# Reshaping an antibody against a Burkholderia multivorans phage protein

The surface this antibody covered had two main parts: a helix bearing both acidic and hydrophobic side chains, and a neighboring pair of strands joined by a short loop. They belonged to the target, a bacteriophage protein from Burkholderia multivorans.

Target sequence: MPRILAIGIYRVFITAIAVRHETGEVAGYVGRMRVTTRSEGGSAIDVAYLDSIRHANGASFDSELSACDYVEQLALARYDACSPAPSACARQPEV

Starting antibody Fv: VH: EVQLVQSGAEVKKPGESLKISCKGSGYSFSLYSVGWVRQMPGKGLEWMGYIIILVSNARYSEKFKVQVTISADKSISTAYLQWSSLKASDTAMYYCARITRLSSSTYGLDVWGQGTLVTVSS VL: DIVMTQTPLSLSVTPGQPASISCRSSQSLVDSFGNNVLHWYLQKPGQSPQLLIYEASNRFSGVPDRFSGSGSGTDFTLKISRVEAEDVGVYYCMQYLYSPVTFGQGTKVEIK

A model of the two together, with the target as the first chain:
């Protein structure tokens, strides 16, 4: 179910993680993002891992789709401006 | 039908401010980015920058970074391109375009506004 | 910035004959999925640009099959198998792999 997509030279893996009440019922969703790129030798390199991604106001998302949509836009904001200089951008938040 | 409708043509003098608009309809406005493209008279297309609506983040090509401001108002489904002080060299056609993910690999400009002609002359 | 170079800059075609437009990028446009992030746009006289081809070779919705794109890496070609009167205008290649997005200079296609 992960959304896997390219942003510039990066490969971005996006998932939604259920947040549950004590009863086990879904209370909402948070986003997760893993970002990789390729080395000069062609190997995958981990660039970033972000977990528990929420709305700017701290709220969880109502659905997996809305969580993944938000994470995709966040990834675009953080990683699109970094091509072709990926290493510098991996360590600098832009939001 | 997905549409982007831009504000009307403008005739301005050097030094004046200007804010032109691009209103989206027929789609979930905040889930897409809006890009801005300049076309000087008789010239090709130039990328100016774009705004990621959902996270309110604007990006600029270096040429335009201090020249213009790109913004949006989600509540009225409208993106803006703004100058604080126009120059004669800002005379051009300005297009907005919706940026959509076309595949796992790429975004593209799938819907374009009709253009706003800006004329700056003494 | 990635430089996109189109040739020819102008092309005059007899109706019904083929046309071919070349686009070269200053760097490879291959992304992490192995796809070429190169698009083609047409601007008809007096109109806004419209998307024709995305990812080098995929026709956008509603684009006639006489339009085809090919190429890889740094060299790309747009072909029109039989040019019609409605195909006149300026054709632009555009790369979307590197920030900022950049366009080619345009190729004006006319009917002679």
């Amino acid at each position: 179910m992960p959304r896997i997509l390219a942003i510039g030279i990066y490969r971005v893996f996006i998932t939604a993680i259920a947040v549950r009440h004590e009863t086990g019922e879904v209370a909402g969703y948070v986003g997760r993002m893993r970002v990789t790129t390729r080395s000069e030798g062609g190997s995958a390199i981990d660039v970033a891992y972000l977990d528990s991604i929420r709305h700017a106001n701290g709220a969880s998302f109502d659905s997996e789709l809305s969580a993944c949509d938000y994470v995709e836009q966040l990834a675009l904001a953080r990683y699109d401006a970094c091509s072709p200089a990926p290493s510098a951008c991996a360590r600098q938040p832009e939001v | 039908e997905v549409q982007l409708v831009q504000s009307g043509a403008e005739v301005k003098k050097p030094g004046e401010s200007l804010k032109i608009s691009c209103k989206g309809s027929g789609y979930s406005f905040s889930l897409y980015s809006v890009g801005w493209v300049r076309q000087m008279p008789g010239k090709g297309l130039e990328w100016m920058g774009y705004i990621i609506i959902l996270v309110s983040n604007a990006r600029y090509s270096e040429k335009f970074k201090v020249q213009v401001t790109i913004s949006a108002d989600k509540s009225i489904s409208t993106a803006y391109l703004q100058w604080s002080s126009l120059k004669a060299s800002d005379t051009a056609m300005y297009y907005c375009a919706r940026i959509t993910r076309l595949s796992s690999s790429t975004y593209g400009l799938d819907v374009w506004g009709q253009g706003t002609l800006v004329t700056v002359s003494s | 910035d990635i430089v996109m170079t189109q040739t020819p800059l102008s092309l005059s075609v007899t109706p019904g004959q083929p046309a071919s437009i070349s686009c070269r990028s200053s760097q490879s446009l291959v992304d992490s999925f192995g796809n070429n992030v190169l698009h083609w746009y047409l601007q008809k006289p007096g109109q806004s640009p419209q998307l024709l081809i995305y990812e080098a070779s995929n026709r956008f919705s509603g684009v006639p099959d006489r339009f085809s794109g090919s190429g890889s890496g740094t060299d790309f070609t747009l072909k029109i198998s039989r040019v019609e009167a409605e195909d006149v205008g300026v054709y632009y290649c555009m790369q979307y792999l590197y920030s900022p997005v950049t366009f080619g200079q345009g190729t004006k296609v006319e009917i002679k």

Structures and outcomes alike were computed rather than measured, so read every effect on binding as a prediction. H: and L: mark the antibody's heavy and light chains, numbered sequentially rather than by an antibody scheme, and unprefixed residues belong to the target. Each round was compared with the reference, the best design up to that point.

## Round 1: H:p.Ser105Tyr

H:Ser105, in CDR-H3, only grazed Ala6. With tyrosine there, the design ranked far lower than the start. It could not be placed reliably on the target, perhaps because the loop accommodated bulk poorly.

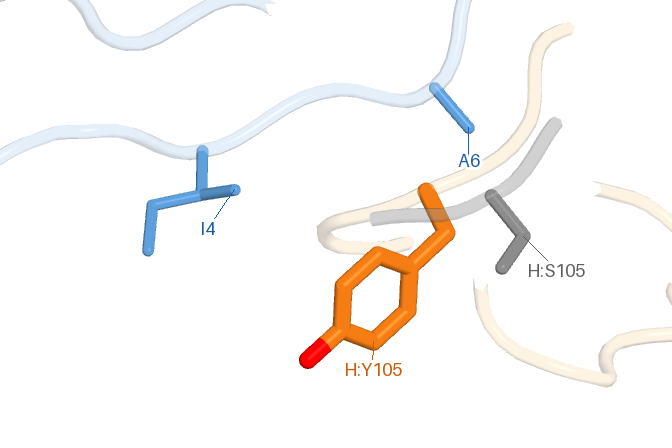
H:p.Ser105Tyr is shown with the old side chain in gray, the new one in orange, and target residues Ile4 and Ala6 in blue. Here and below, any dashes link polar atoms that lie close in one sampled model; the text goes by what most predictions agree on, which may be fewer bonds.

## Round 2: L:p.Phe33Tyr and L:p.Tyr98Trp

Two aromatics grew: L:Phe33, which lay against Ile4, Leu5, Ala6 and Arg11, and L:Tyr98, which met Ile9 and Pro84. The predicted effect was strongly negative, and no dependable binding mode emerged. Either the added hydroxyl or the larger ring may have fitted badly.

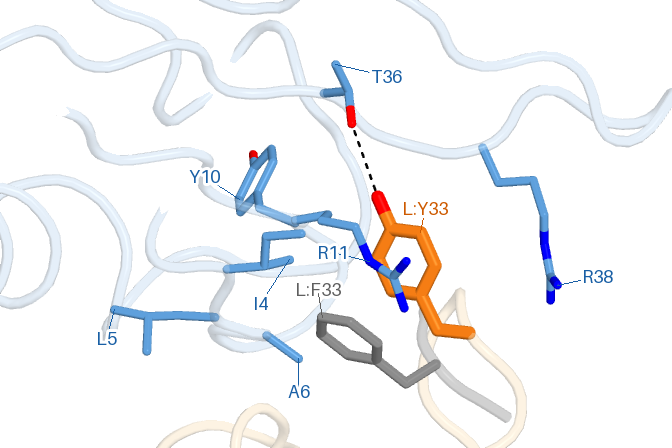
L:p.Phe33Tyr is shown with Ile4, Leu5, Ala6 and Arg11.

## Round 3: L:p.Ser32Gln

Glutamine replaced L:Ser32 in CDR-L1, whose backbone hydrogen-bonded to Arg11. The predicted effect was neutral, and serine stayed. Glutamine rested against Ile9 and Arg38, hydrogen-bonding to Arg38 and the Ile9 backbone. The cost of immobilizing a flexible, polar side chain may have offset those gains.

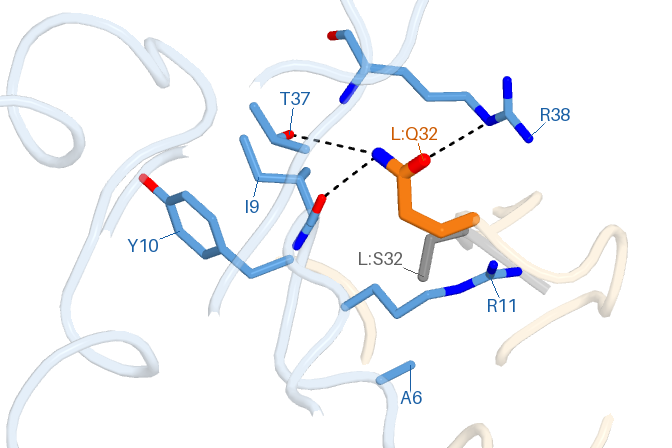
L:p.Ser32Gln appears with Ile9, Arg11 and Arg38.

## Round 4: H:p.Leu54Ile and L:p.Leu97Asn

H:Leu54 in CDR-H2 leaned on the helix at Tyr70 and Gln73, while L:Leu97 in CDR-L3 covered Gly8. Replacing both gave a design that ranked much lower, with its placement uncertain. Altered branching or the loss of a hydrophobic side chain could have been responsible.

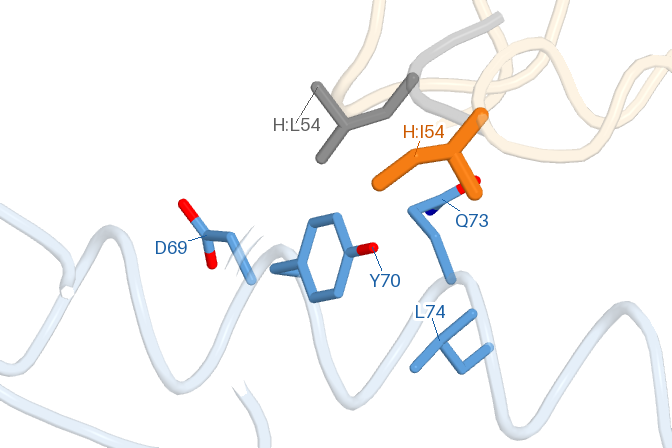
H:p.Leu54Ile appears with Tyr70 and Gln73.

## Round 5: H:p.Ile52Asp and H:p.Tyr107Ile

H:Ile52 sat against Gln73, Leu76 and Ala77, and H:Tyr107 touched Leu76 and hydrogen-bonded to Glu72. The pair of substitutions had a large negative predicted effect, leaving no trustworthy complex. Aspartate plausibly suited this hydrophobic stretch poorly, and isoleucine lacked tyrosine's hydrogen-bonding hydroxyl.

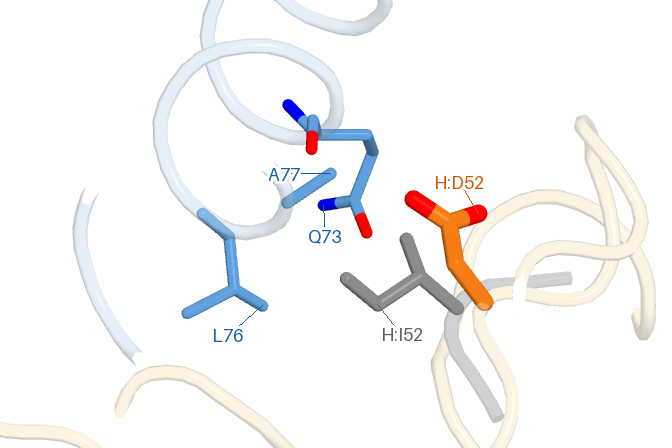
H:p.Ile52Asp is overlaid on the earlier design's pose, with Gln73, Leu76 and Ala77.

## Round 6: H:p.Ser105Leu and L:p.Ser32Tyr

Larger residues replaced H:Ser105, at the edge of Ala6, and L:Ser32, with its backbone bond to Arg11. The variant ranked far lower. Its position on the target was unresolved, and crowding at either site was a possible cause.

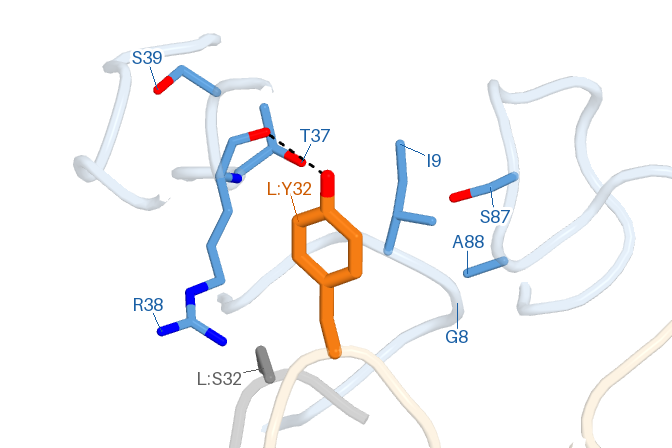
L:p.Ser32Tyr is drawn with Gly8, Ile9 and Arg38.

## Round 7: H:p.Val55His

H:Val55, which rested on Tyr70, became histidine. The predicted effect was sharply negative. No reliable interface formed in the model, suggesting that this position preferred a compact, nonpolar side chain.

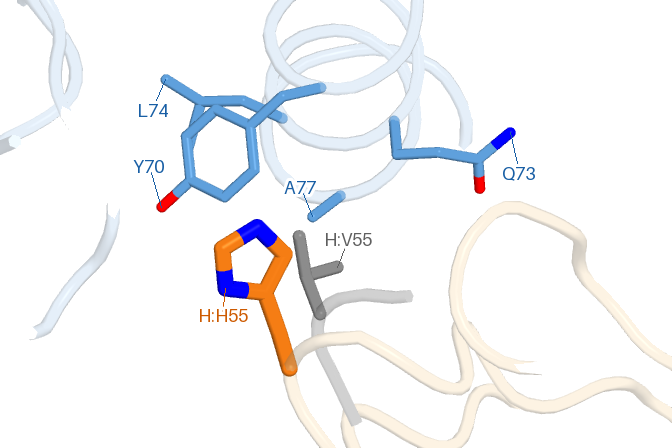
H:p.Val55His is drawn with Tyr70, Gln73, Leu74 and Ala77.

## Round 8: L:p.Phe33Gln and L:p.Leu97Trp

These substitutions replaced the ring covering Ile4, Leu5, Ala6 and Arg11, and the leucine over Gly8. Together they ranked far lower than the reference, still the starting design. The new contacts were uncertain, but lost aromatic packing or excess bulk could each explain the drop.

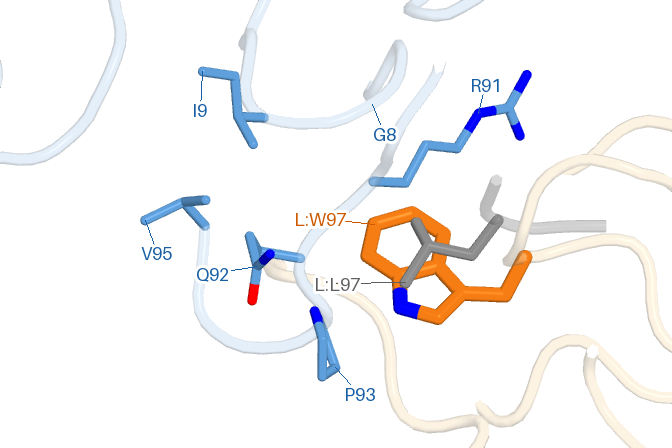
L:p.Leu97Trp is shown with Gly8, Ile9 and Pro93.

## Round 9: H:p.Asn57Thr and L:p.Ser99Arg

H:Asn57 contacted Ala77, whereas L:Ser99 merely brushed Asp80 and Ser83. The predicted effect was positive, and both substitutions entered the reference. Threonine kept the Ala77 contact, and arginine reached Asp80 to form a salt bridge. That charge pair offered a likely explanation, although neither substitution was tested alone.

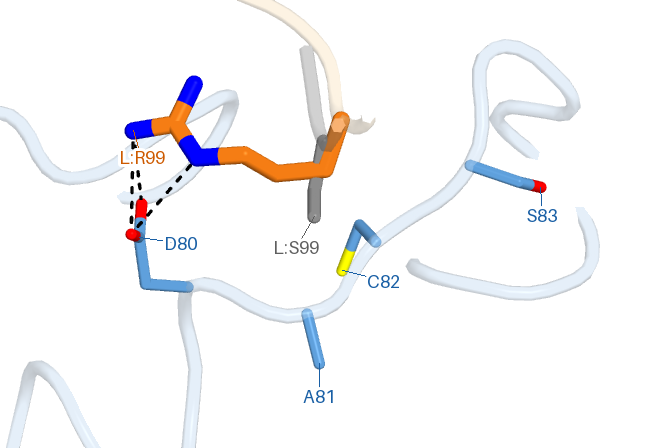
L:p.Ser99Arg is shown with Asp80, Ala81, Cys82 and Ser83.

## Round 10: H:p.Tyr107Arg

Arginine took the place of H:Tyr107, the partner of Glu72 and Leu76. The design ranked about level, so tyrosine remained. Arginine preserved the Leu76 contact and made a salt bridge to Glu72, while H:Val55 picked up Gln73. Apparently either residue could combine packing with a polar tip for the glutamate.

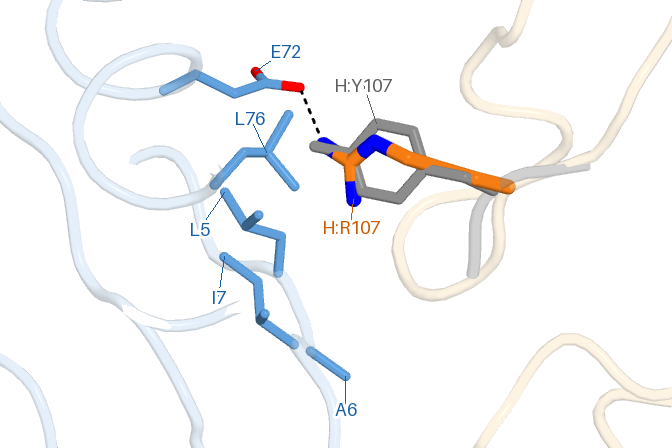
H:p.Tyr107Arg appears with Glu72 and Leu76.

## Round 11: L:p.Ser32Val

L:Ser32, bonded through its backbone to Arg11, now became valine. This design ranked higher and became the reference. Valine retained the bond and nestled against Ala6 and Ile9, so a small hydrophobic group seemed to suit the spot better than serine or glutamine.

Elsewhere, H:Arg101 gained a hydrogen bond to the Ala6 backbone and lost its close approach to the similarly charged Arg3. L:Leu97 lost contact with Gly8, as did L:Tyr98 with Ile9.

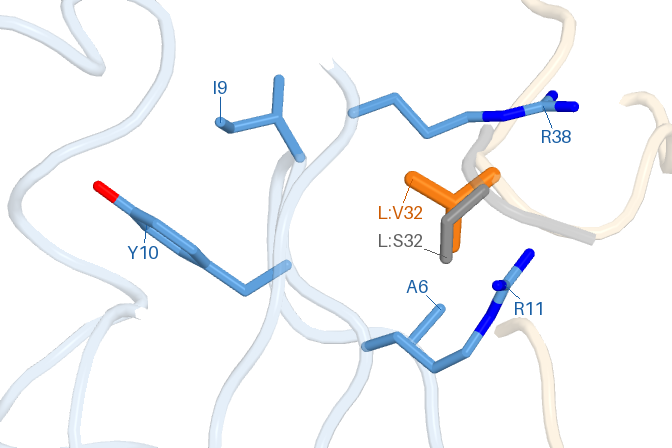
L:p.Ser32Val appears with Ala6, Ile9 and Arg11.

## Round 12: H:p.Ser104Asn and L:p.Asp31Asn

H:Ser104 shared a backbone-to-backbone hydrogen bond with Ala6, which L:Asp31 scarcely reached. Making both asparagine had a positive predicted effect, and both were carried forward. H:Asn104 kept the bond and added contact with Leu5, while L:Asn31 remained peripheral.

Either the added packing or the removed charge may have helped. H:Arg101 also settled against Glu72, though it lost its Ala6 bond and approached Arg3 again.

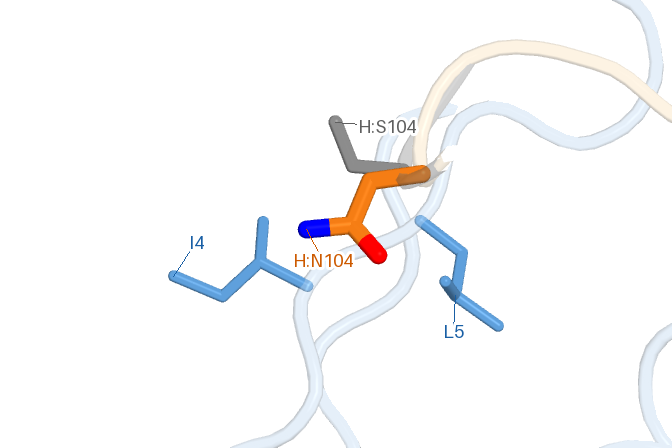
H:p.Ser104Asn is drawn with Ile4 and Leu5.

## Round 13: H:p.Leu54Arg and L:p.Tyr98Leu

In the reference, H:Leu54 met Tyr70 and Gln73, and L:Tyr98 lay on Pro84. The double substitution ranked much lower. Arginine maintained both helix contacts, but the new leucine lost Pro84 and only skimmed Ile9. Losing the ring against proline may have mattered, as may placing a charge against the helix.

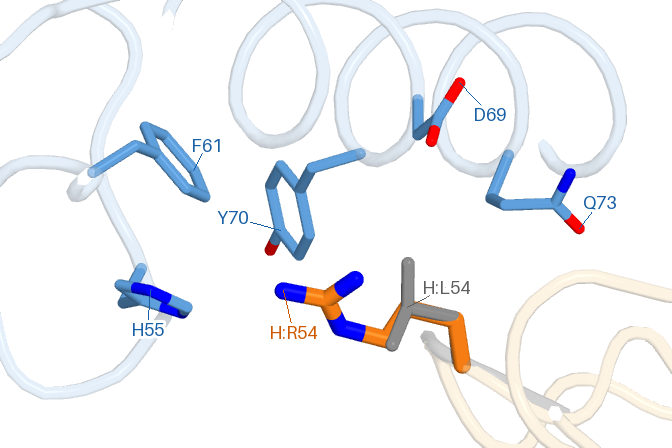
H:p.Leu54Arg is drawn with Asp69, Tyr70 and Gln73.

## Round 14: H:p.Val55Asn and L:p.Arg99Tyr

H:Val55 touched Tyr70 and Gln73. L:Arg99 lay along Asp80 and Ala81, with a salt bridge to Asp80 and a hydrogen bond to its backbone. Exchanging both had a strongly negative predicted effect. Asparagine made only glancing helix contacts, and tyrosine retained just Ala81, so lost packing and lost charge pairing were both plausible causes.

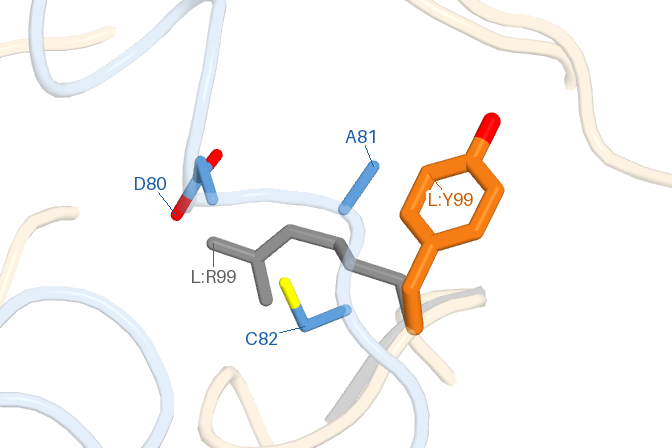
L:p.Arg99Tyr is shown with Asp80, Ala81 and Cys82.

## Round 15: H:p.Asn104Ile and H:p.Ser105Tyr

H:Asn104 contacted Leu5 and bonded to the Ala6 backbone, while H:Ser105 hardly met Ala6. With isoleucine and tyrosine, the design ranked lower and was set aside. Both newcomers only grazed the strand, and H:Arg101 traded packing against Glu72 for a hydrogen bond to the Ile4 backbone. The bulkier pair may have distorted the loop, costing it the Ala6 bond.

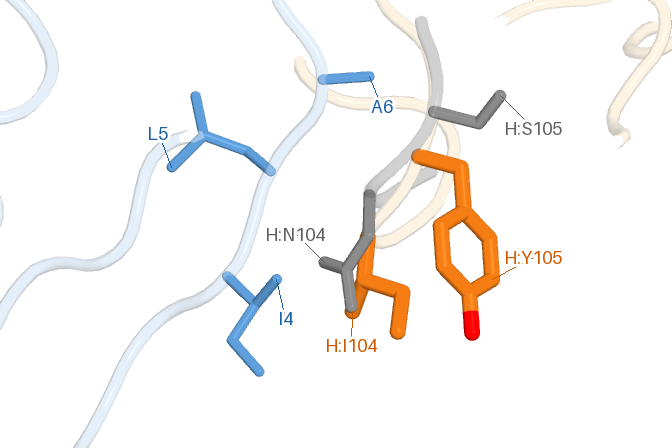
H:p.Asn104Ile and H:p.Ser105Tyr are shown with Ile4, Leu5 and Ala6.

## The resulting design

The best design was the reference from round 12, carrying H:p.Asn57Thr, H:p.Ser104Asn, L:p.Asp31Asn, L:p.Ser32Val and L:p.Ser99Arg. It ranked far higher than the start, and its interface was predicted with confidence.

Final sequence: VH: EVQLVQSGAEVKKPGESLKISCKGSGYSFSLYSVGWVRQMPGKGLEWMGYIIILVSTARYSEKFKVQVTISADKSISTAYLQWSSLKASDTAMYYCARITRLSNSTYGLDVWGQGTLVTVSS VL: DIVMTQTPLSLSVTPGQPASISCRSSQSLVNVFGNNVLHWYLQKPGQSPQLLIYEASNRFSGVPDRFSGSGSGTDFTLKISRVEAEDVGVYYCMQYLYRPVTFGQGTKVEIK

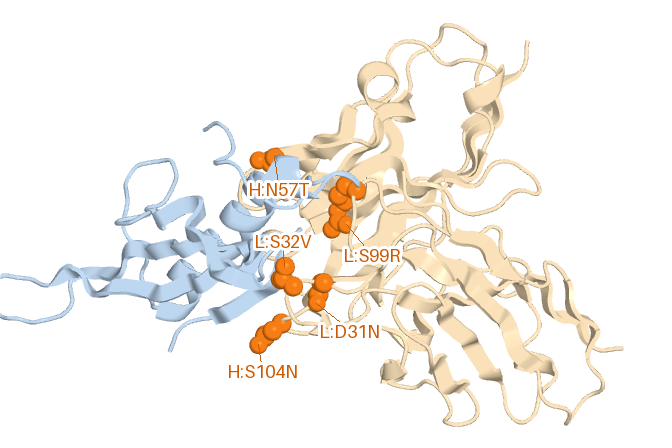
The final complex is shown with the target in pale blue, the antibody in pale orange, and side chains that differ from the start as orange spheres.

## What this target wanted

Along the helix, the predictions favored hydrophobic side chains at H:Ile52, H:Leu54 and H:Val55, covering Tyr70, Gln73, Leu76 and Ala77. They also favored positive charges or hydrogen-bond donors at the acidic residues: H:Arg101 and either tyrosine or arginine at H:107 for Glu72, and H:Tyr50 and L:Arg99 for Asp80.

On the strands, the preferred arrangement combined backbone hydrogen bonds with modest side chains, L:Val32 and H:Asn104, alongside the ring of L:Phe33. Another aromatic, L:Tyr98, covered Pro84. Only the valine's predicted benefit was isolated by a single substitution.

The clearest things to avoid were tyrosine at H:105 and histidine at H:55. Paired substitutions argued more tentatively against putting polar or charged residues in CDR-H2's hydrophobic patch, replacing the light chain's contacting aromatics, or giving up the salt bridge to Asp80.